Side-chain replacements in an antibody Fv directed at UPF0102 protein HMPREF9081_1532

The target was the bacterial UPF0102 protein HMPREF9081_1532, or possibly one domain of it. Its site comprised a helical face of aromatic, polar and basic residues, together with an adjacent strand and nearby loops.

Target sequence: MSNKAIGNRGETCAAEYLRRQGYRILACNYRTKIGEIDIIADDHGTLVFIEVKTRRSVRCGTPAEAVHYRKQQKIIQTAYWYLRAHHMESCLCRFDVLEVYAMNDGWKIHQIKAAFEA

Starting Fv: VH: QVQLQQSGPRLVRPSQTLSLTCAISGDSVSSSSSEWSWIRQSPSRGLEWLGRTLYRSKWDDDYAVSVKSRITVNPDTSRNQFTLQLNSVTPEDTALYYCARARRLGRFGPLVLDYWGQGTLVTVSS VL: QSALTQPASVSGSPGQSITISCTGTSSVFGSELIISWYQQHPDKAPKVLLYELSRRVSGVSSRFSGSKSGNTASLTISGLQAEDQADYHCSSLDDDFIYVFGGGTKLTVL

A model of the two together, with the target as the first chain:
Amino acid sequence: MSNKAIGNRGETCAAEYLRRQGYRILACNYRTKIGEIDIIADDHGTLVFIEVKTRRSVRCGTPAEAVHYRKQQKIIQTAYWYLRAHHMESCLCRFDVLEVYAMNDGWKIHQIKAAFEA
Amino acid sequence: QVQLQQSGPRLVRPSQTLSLTCAISGDSVSSSSSEWSWIRQSPSRGLEWLGRTLYRSKWDDDYAVSVKSRITVNPDTSRNQFTLQLNSVTPEDTALYYCARARRLGRFGPLVLDYWGQGTLVTVSS
Amino acid sequence: QSALTQPASVSGSPGQSITISCTGTSSVFGSELIISWYQQHPDKAPKVLLYELSRRVSGVSSRFSGSKSGNTASLTISGLQAEDQADYHCSSLDDDFIYVFGGGTKLTVL
Repeated sequence: MSNKAIGNRGETCAAEYLRRQGYRILACNYRTKIGEIDIIADDHGTLVFIEVKTRRSVRCGTPAEAVHYRKQQKIIQTAYWYLRAHHMESCLCRFDVLEVYAMNDGWKIHQIKAAFEA
Repeated sequence: QVQLQQSGPRLVRPSQTLSLTCAISGDSVSSSSSEWSWIRQSPSRGLEWLGRTLYRSKWDDDYAVSVKSRITVNPDTSRNQFTLQLNSVTPEDTALYYCARARRLGRFGPLVLDYWGQGTLVTVSS
Repeated sequence: QSALTQPASVSGSPGQSITISCTGTSSVFGSELIISWYQQHPDKAPKVLLYELSRRVSGVSSRFSGSKSGNTASLTISGLQAEDQADYHCSSLDDDFIYVFGGGTKLTVL
């Protein structure tokens, strides 16, 4: 399975996971001239902007990699465009990372809430 | 209130290393909301951003392409300061050097250089 | 190299309105939200006046306003006062979030 195919399946699994957790998915693969956001969801009145990190396999003892600073800035500016376009500039917001691990028997998801701040 | 106090030599010889220090009060160099930058100003080039250091779960830094082979910006959490080192200077590095904090003033806009040090005029000559 | 172009100087009389322009490329001015203006008095460090194109920093007079048309941002100072005599710098961010400054504009109050 190619890296792109693994990434696409990881994002699908992340969206399904979030729906099961009670989130309402508002957008997937939201793109602007400045950047992109993998998932935008409503968590009981809080807008959550989500970066999905899909891993090919579980590396024993390896800590999860943080989102690089420049990527964080692109996500933040893209989120602001979304808020302006939908007139939601005063809404509560959060930036999460969902780590999705491709396992032999399925997918394992680790949600890092408020992984970075604006 | 945030204050940035600069120190360091004002005269540096060609080929040597320019070193400046920026002491911070009213904020922390490791604040996850702030970035710490060096900017210089000269009549011929105006304001020129040189580099930054910041902490967001780990230390990170970025440097301007024009100087990235010669520059290092280092935080010092124990003294709550950050330093500029610019190696192999030439007379073209003669400038007024500022340290500055960048902070997000709006909700999601870019970080803005909201507090600046007093400036240090550094002359590079024999 | 900076992609932001400002006039070298502008002058006006007390009470007048003046405008300082800052012209960039579409890549540098792709978002008006990354445009800021700094004021610098002689022998002083720059001080931010406006951010996100037109938002004033707390304590900045409403005489200062910002706007954009196409790839040109404008700082307008109404009711010009002697203390407005200073250098004015526009700034933006490139695609790597590196600060880019205009060459600066010297405002003389006649």

Binder residues are marked HC (heavy chain) or LC (light chain), unmarked residues belong to the target, and numbering is sequential along each chain. All structures and binding effects were computed rather than measured, and may be mistaken. Each step was compared with the best design so far, called the parent.

The first step, LC L33Y, replaced a CDR-L1 leucine that lay against Y80 and R84. The predicted consequence was preserved binding, and the parent was retained. Tyrosine kept both contacts and also reached W81, but the added aromatic surface apparently brought no net benefit.

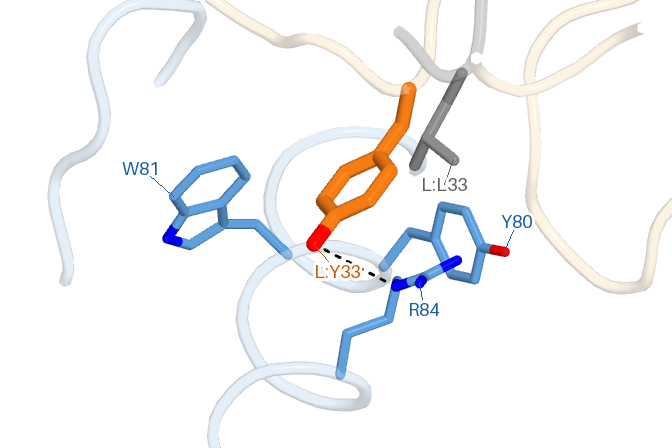
LC L33Y is shown with the old side chain in gray, the new one in orange, and target Y80, W81 and R84 in blue. Throughout, dashed lines are the polar contacts of just the one model drawn; some don't hold up in repeat predictions, and the text doesn't count them.

HC F108L altered a CDR-H3 phenylalanine lodged among I76, Y80, L83, C93, F95 and A118. With leucine in place, predicted binding rose, and the variant became the parent. Leucine gave up C93 and A118, while its backbone formed a hydrogen bond to Q77. A smaller nonpolar side chain may have let the loop settle more comfortably into this hydrophobic patch.

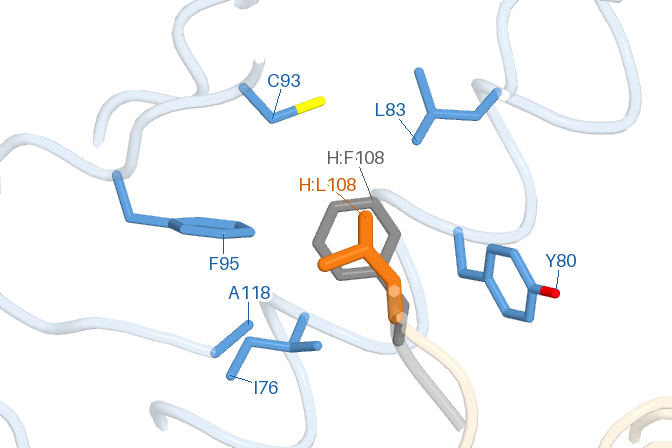
HC F108L is shown with target I76, Y80, L83, C93, F95 and A118.

HC R56W + LC F97S changed an arginine resting on Y69 and a phenylalanine spanning Q73, K74 and Q77. The pair was computed to be unfavorable for binding and was set aside. Tryptophan met Y69 and Q72, and LC E32 gained W81, but serine only grazed K74 and Q77. HC R104 also lost A118, and HC L108 its bond to Q77. Removing the ring from the helix was a plausible cause, although neither replacement was tested alone.

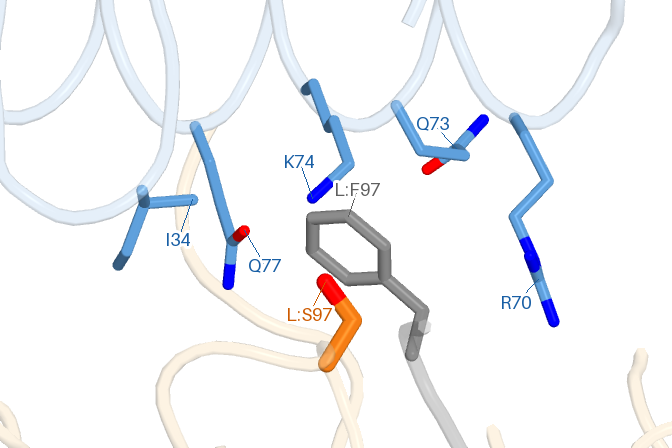
LC F97S is shown with target I34, R70, Q73, K74 and Q77.

HC R104L + HC L111F replaced an arginine that hydrogen-bonded to Q73 and touched A118, and a leucine that brushed Y69 and Q73. The variant was predicted to be strongly affinity-lowering and was dropped. It could not be placed reliably on the target. Leucine cannot supply the side-chain bond to Q73, which offered one possible explanation.

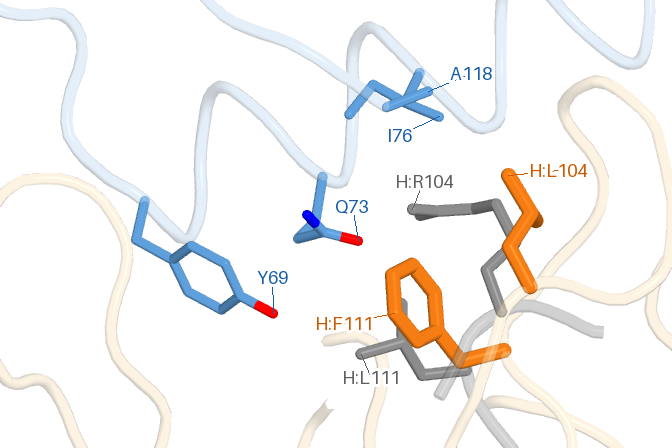
HC R104L + HC L111F is shown with target Y69, Q73, I76 and A118.

HC L108Q exchanged the leucine contacting I76, Y80, L83 and F95 for glutamine. The parent was expected to remain by far the better binder and was kept. No dependable binding geometry emerged. Since the two side chains are similar in size, the likely cost lay in burying a polar amide among nonpolar groups.

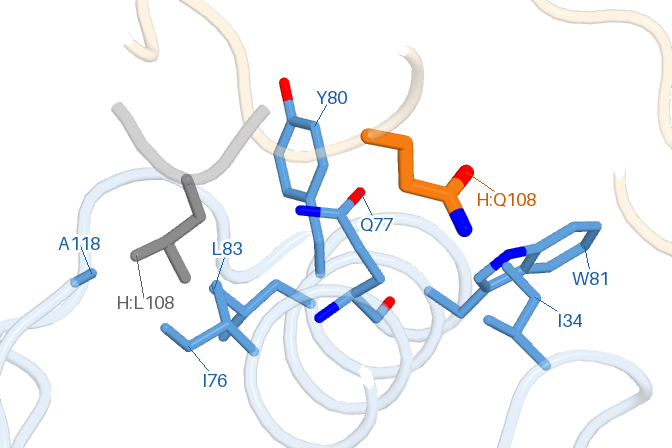
HC L108Q is overlaid on the parent's pose, with target I76, Q77, Y80 and L83 among the residues drawn.

HC G109P replaced the neighboring glycine, which lightly touched Q77 and Y80. For this binder, proline severely hindered modelled binding and was rejected. The variant's position on the target was uncertain. Proline restricts the backbone and removes its amide hydrogen, and either change could have disturbed the loop around HC L108.

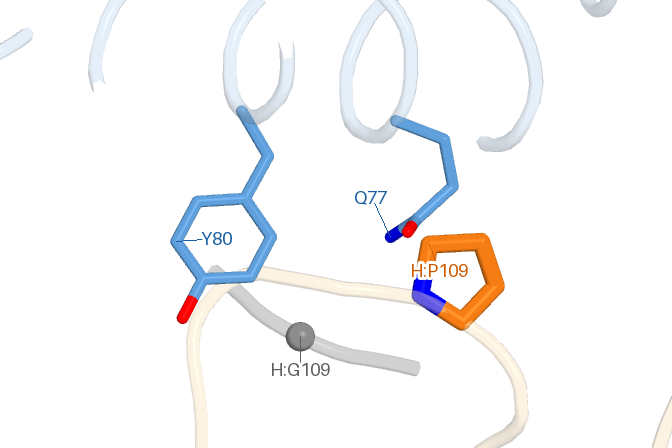
HC G109P is overlaid on the parent's pose beside target Q77 and Y80.

HC R56M + LC G30F altered the arginine on Y69 and a CDR-L1 glycine without a persistent target contact. The computed consequence was greatly weakened binding, so the parent stood. No trustworthy complex was obtained, leaving open whether the lost charge, the added bulk or both were responsible.

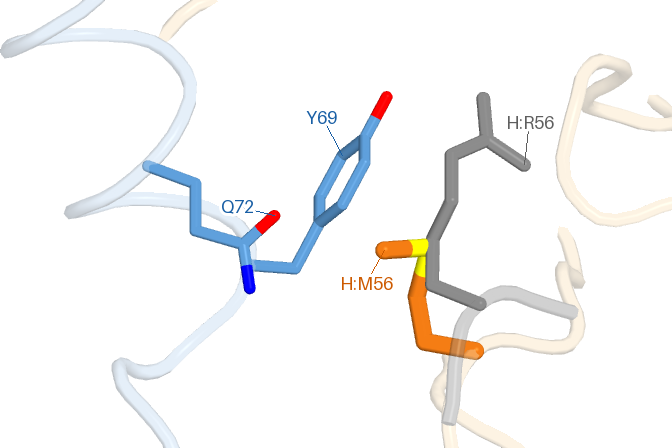
HC R56M is shown with target Y69 and Q72.

HC L108H again changed the leucine seated among I76, Y80, L83 and F95. With histidine in place, predicted binding fell sharply, and the variant was discarded. Its contacts could not be assigned with confidence. Because phenylalanine had been accommodated here, the polarity of histidine seemed a likelier cause than its ring shape.

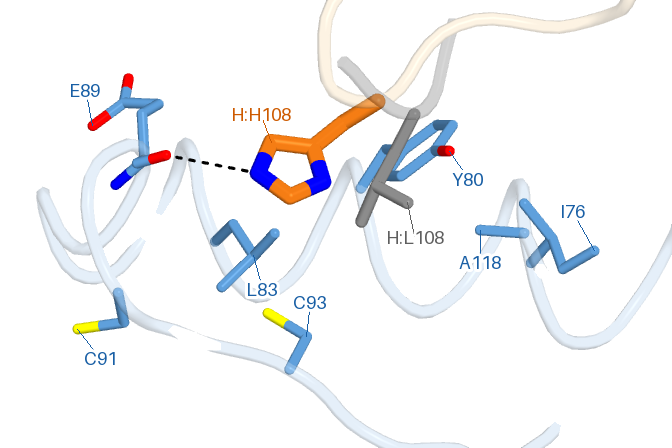
HC L108H is shown with target residues including I76, Y80, L83 and C93.

HC R56W + HC R107H + HC L108W replaced the arginine on Y69, an arginine hydrogen-bonded to the backbone of E89 and C91, and the same leucine. The combination was predicted to be highly unfavorable for binding and was not kept. The modelled complex was unreliable. Tryptophan might have crowded the hydrophobic patch, or histidine fallen short of the target loop, but the effects could not be separated.

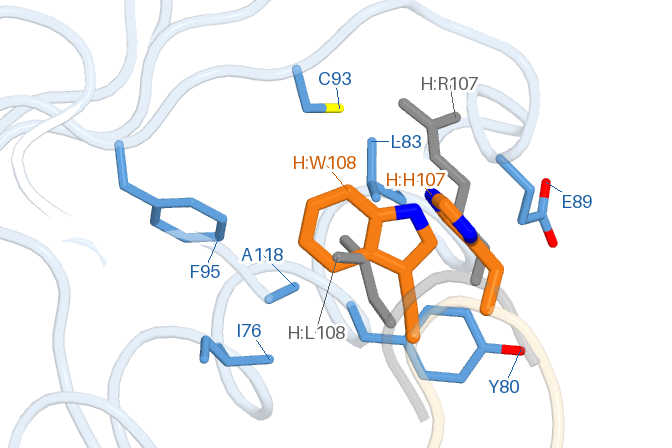
HC R107H + HC L108W is shown with target I76, Y80, L83, E89, C93, F95 and A118.

HC K58T + LC G30V changed a CDR-H2 lysine that skimmed H68 and the glycine that lacked a stable target partner. The variant was modelled as affinity-enhancing and became the parent. Neither new residue held a steady contact, but HC P110 now rested on Q77 and LC L33 reached W81. The benefit was possibly indirect, through loop positioning, and could not be assigned to either replacement.

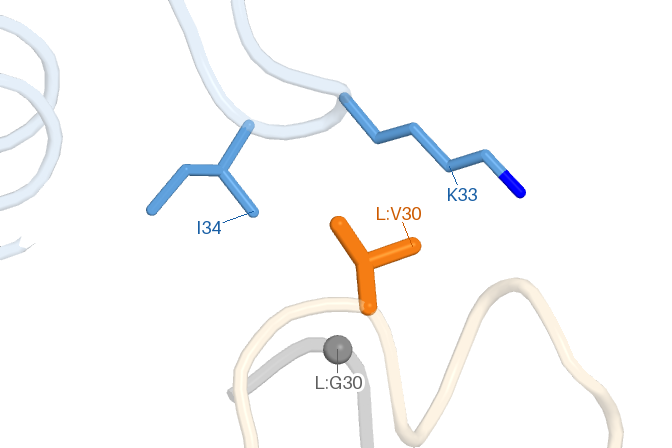
LC G30V is shown with target K33 and I34.

LC V30G + LC L33F reverted that valine, which had no lasting contact, and enlarged the leucine lying on Y80, W81 and R84. The parent was predicted to be the better binder and stayed. Phenylalanine added Q77, glycine grazed K33 and W81, and LC R55 formed a salt bridge with E89. However, HC E35 no longer lay against Y69, and HC R104 lost its bond to Q73. As an aromatic residue at LC 33 had earlier been neutral, the reversion was a plausible but unproven cause.

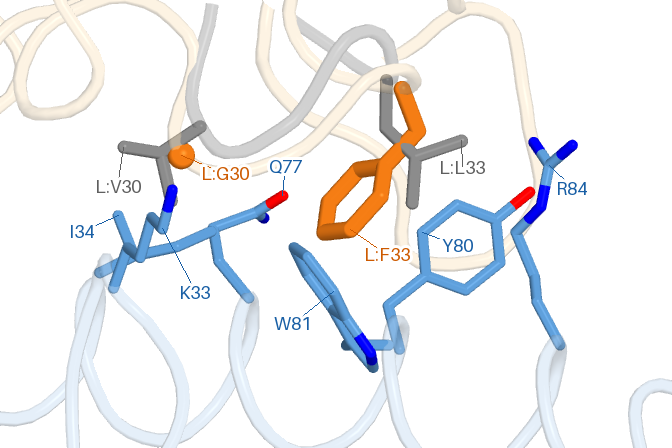
LC V30G + LC L33F is shown with target K33, I34, Q77, Y80, W81 and R84.

LC I34F replaced an isoleucine that scarcely reached Q77. For this binder, phenylalanine helped predicted binding and was carried forward. Its ring lay against Q77 and the target's own I34, probably filling space between helix and loop. Elsewhere, the LC S26 backbone gained a hydrogen bond to K33, while HC E35 lost its packing against Y69.

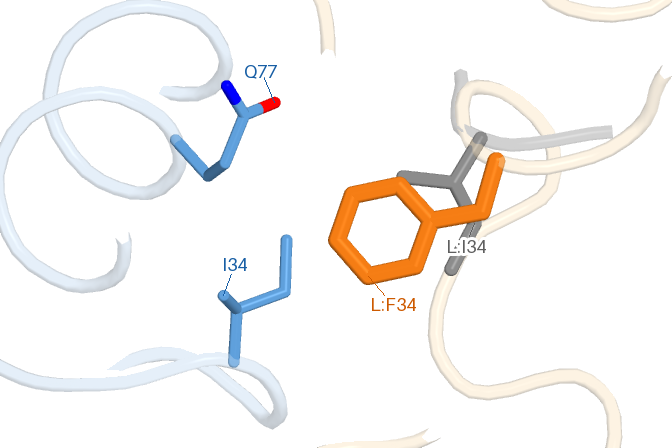
LC I34F is shown with target I34 and Q77.

HC G106D + HC L111F + LC D95S changed a glycine with no regular contact, the leucine brushing Y69 and Q73, and an aspartate whose backbone hydrogen-bonded to K74. The predicted consequence was strengthened binding, and all three were adopted. Their own contacts did not explain this: HC D106 sat near the like-charged E89, while HC F111 only grazed Q73, and LC S95 K74. The gain may have arisen nearby, where HC L108 met C93, HC P110 met Y80 and LC E52 formed a salt bridge with R84, although HC L108 left Y80 and LC V30 lost a contact it had acquired with target I34. The tolerance of HC L111F here suggested that HC R104L had driven the earlier loss.

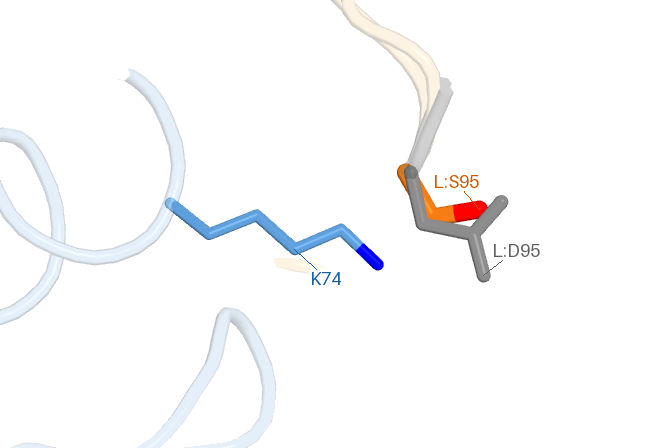
LC D95S is shown with target K74.

HC R107Y replaced the arginine bonded to the backbone of E89 and C91. With tyrosine in place, computed binding stayed about level, and the parent was retained. Tyrosine leaned on C93 and HC L108 regained Y80, so nonpolar contact may have offset the lost hydrogen bonds.

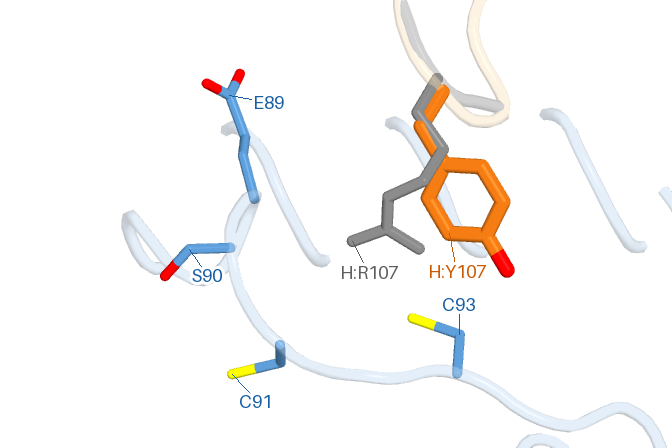
HC R107Y is shown with target E89, S90, C91 and C93.

The best design overall carried HC K58T + HC G106D + HC F108L + HC L111F + LC G30V + LC I34F + LC D95S. It was predicted to bind far better than the starting Fv, and its interface was modelled with confidence.

Final Fv: VH: QVQLQQSGPRLVRPSQTLSLTCAISGDSVSSSSSEWSWIRQSPSRGLEWLGRTLYRSTWDDDYAVSVKSRITVNPDTSRNQFTLQLNSVTPEDTALYYCARARRLDRLGPFVLDYWGQGTLVTVSS VL: QSALTQPASVSGSPGQSITISCTGTSSVFVSELFISWYQQHPDKAPKVLLYELSRRVSGVSSRFSGSKSGNTASLTISGLQAEDQADYHCSSLDSDFIYVFGGGTKLTVL

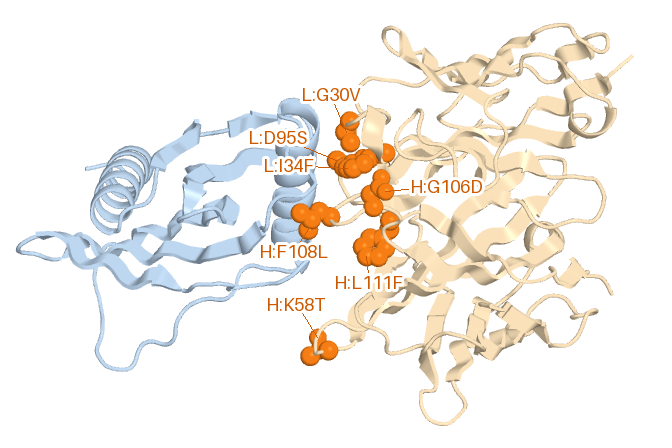
The final complex is shown with the target in pale blue, the binder in pale orange, and side chains that differ from the start as orange spheres.

The predictions favored a binder with a medium-sized nonpolar side chain at HC 108, facing I76, C93 and F95, followed by glycine and proline against Q77 and Y80. They also favored phenylalanine at LC 34 and, on evidence from combined replacements only, phenylalanine at LC 97 along the helix, arginine at HC 104 for Q73 and valine at LC 30. Acidic HC D62 and LC E52 paired with R70 and R84, though neither was varied. LC 33 and HC 107 each accepted tyrosine without gain. The predictions argued most clearly against polar residues at HC 108 and proline at HC 109, and every combination that removed HC R56 from its place on Y69 also fared worse.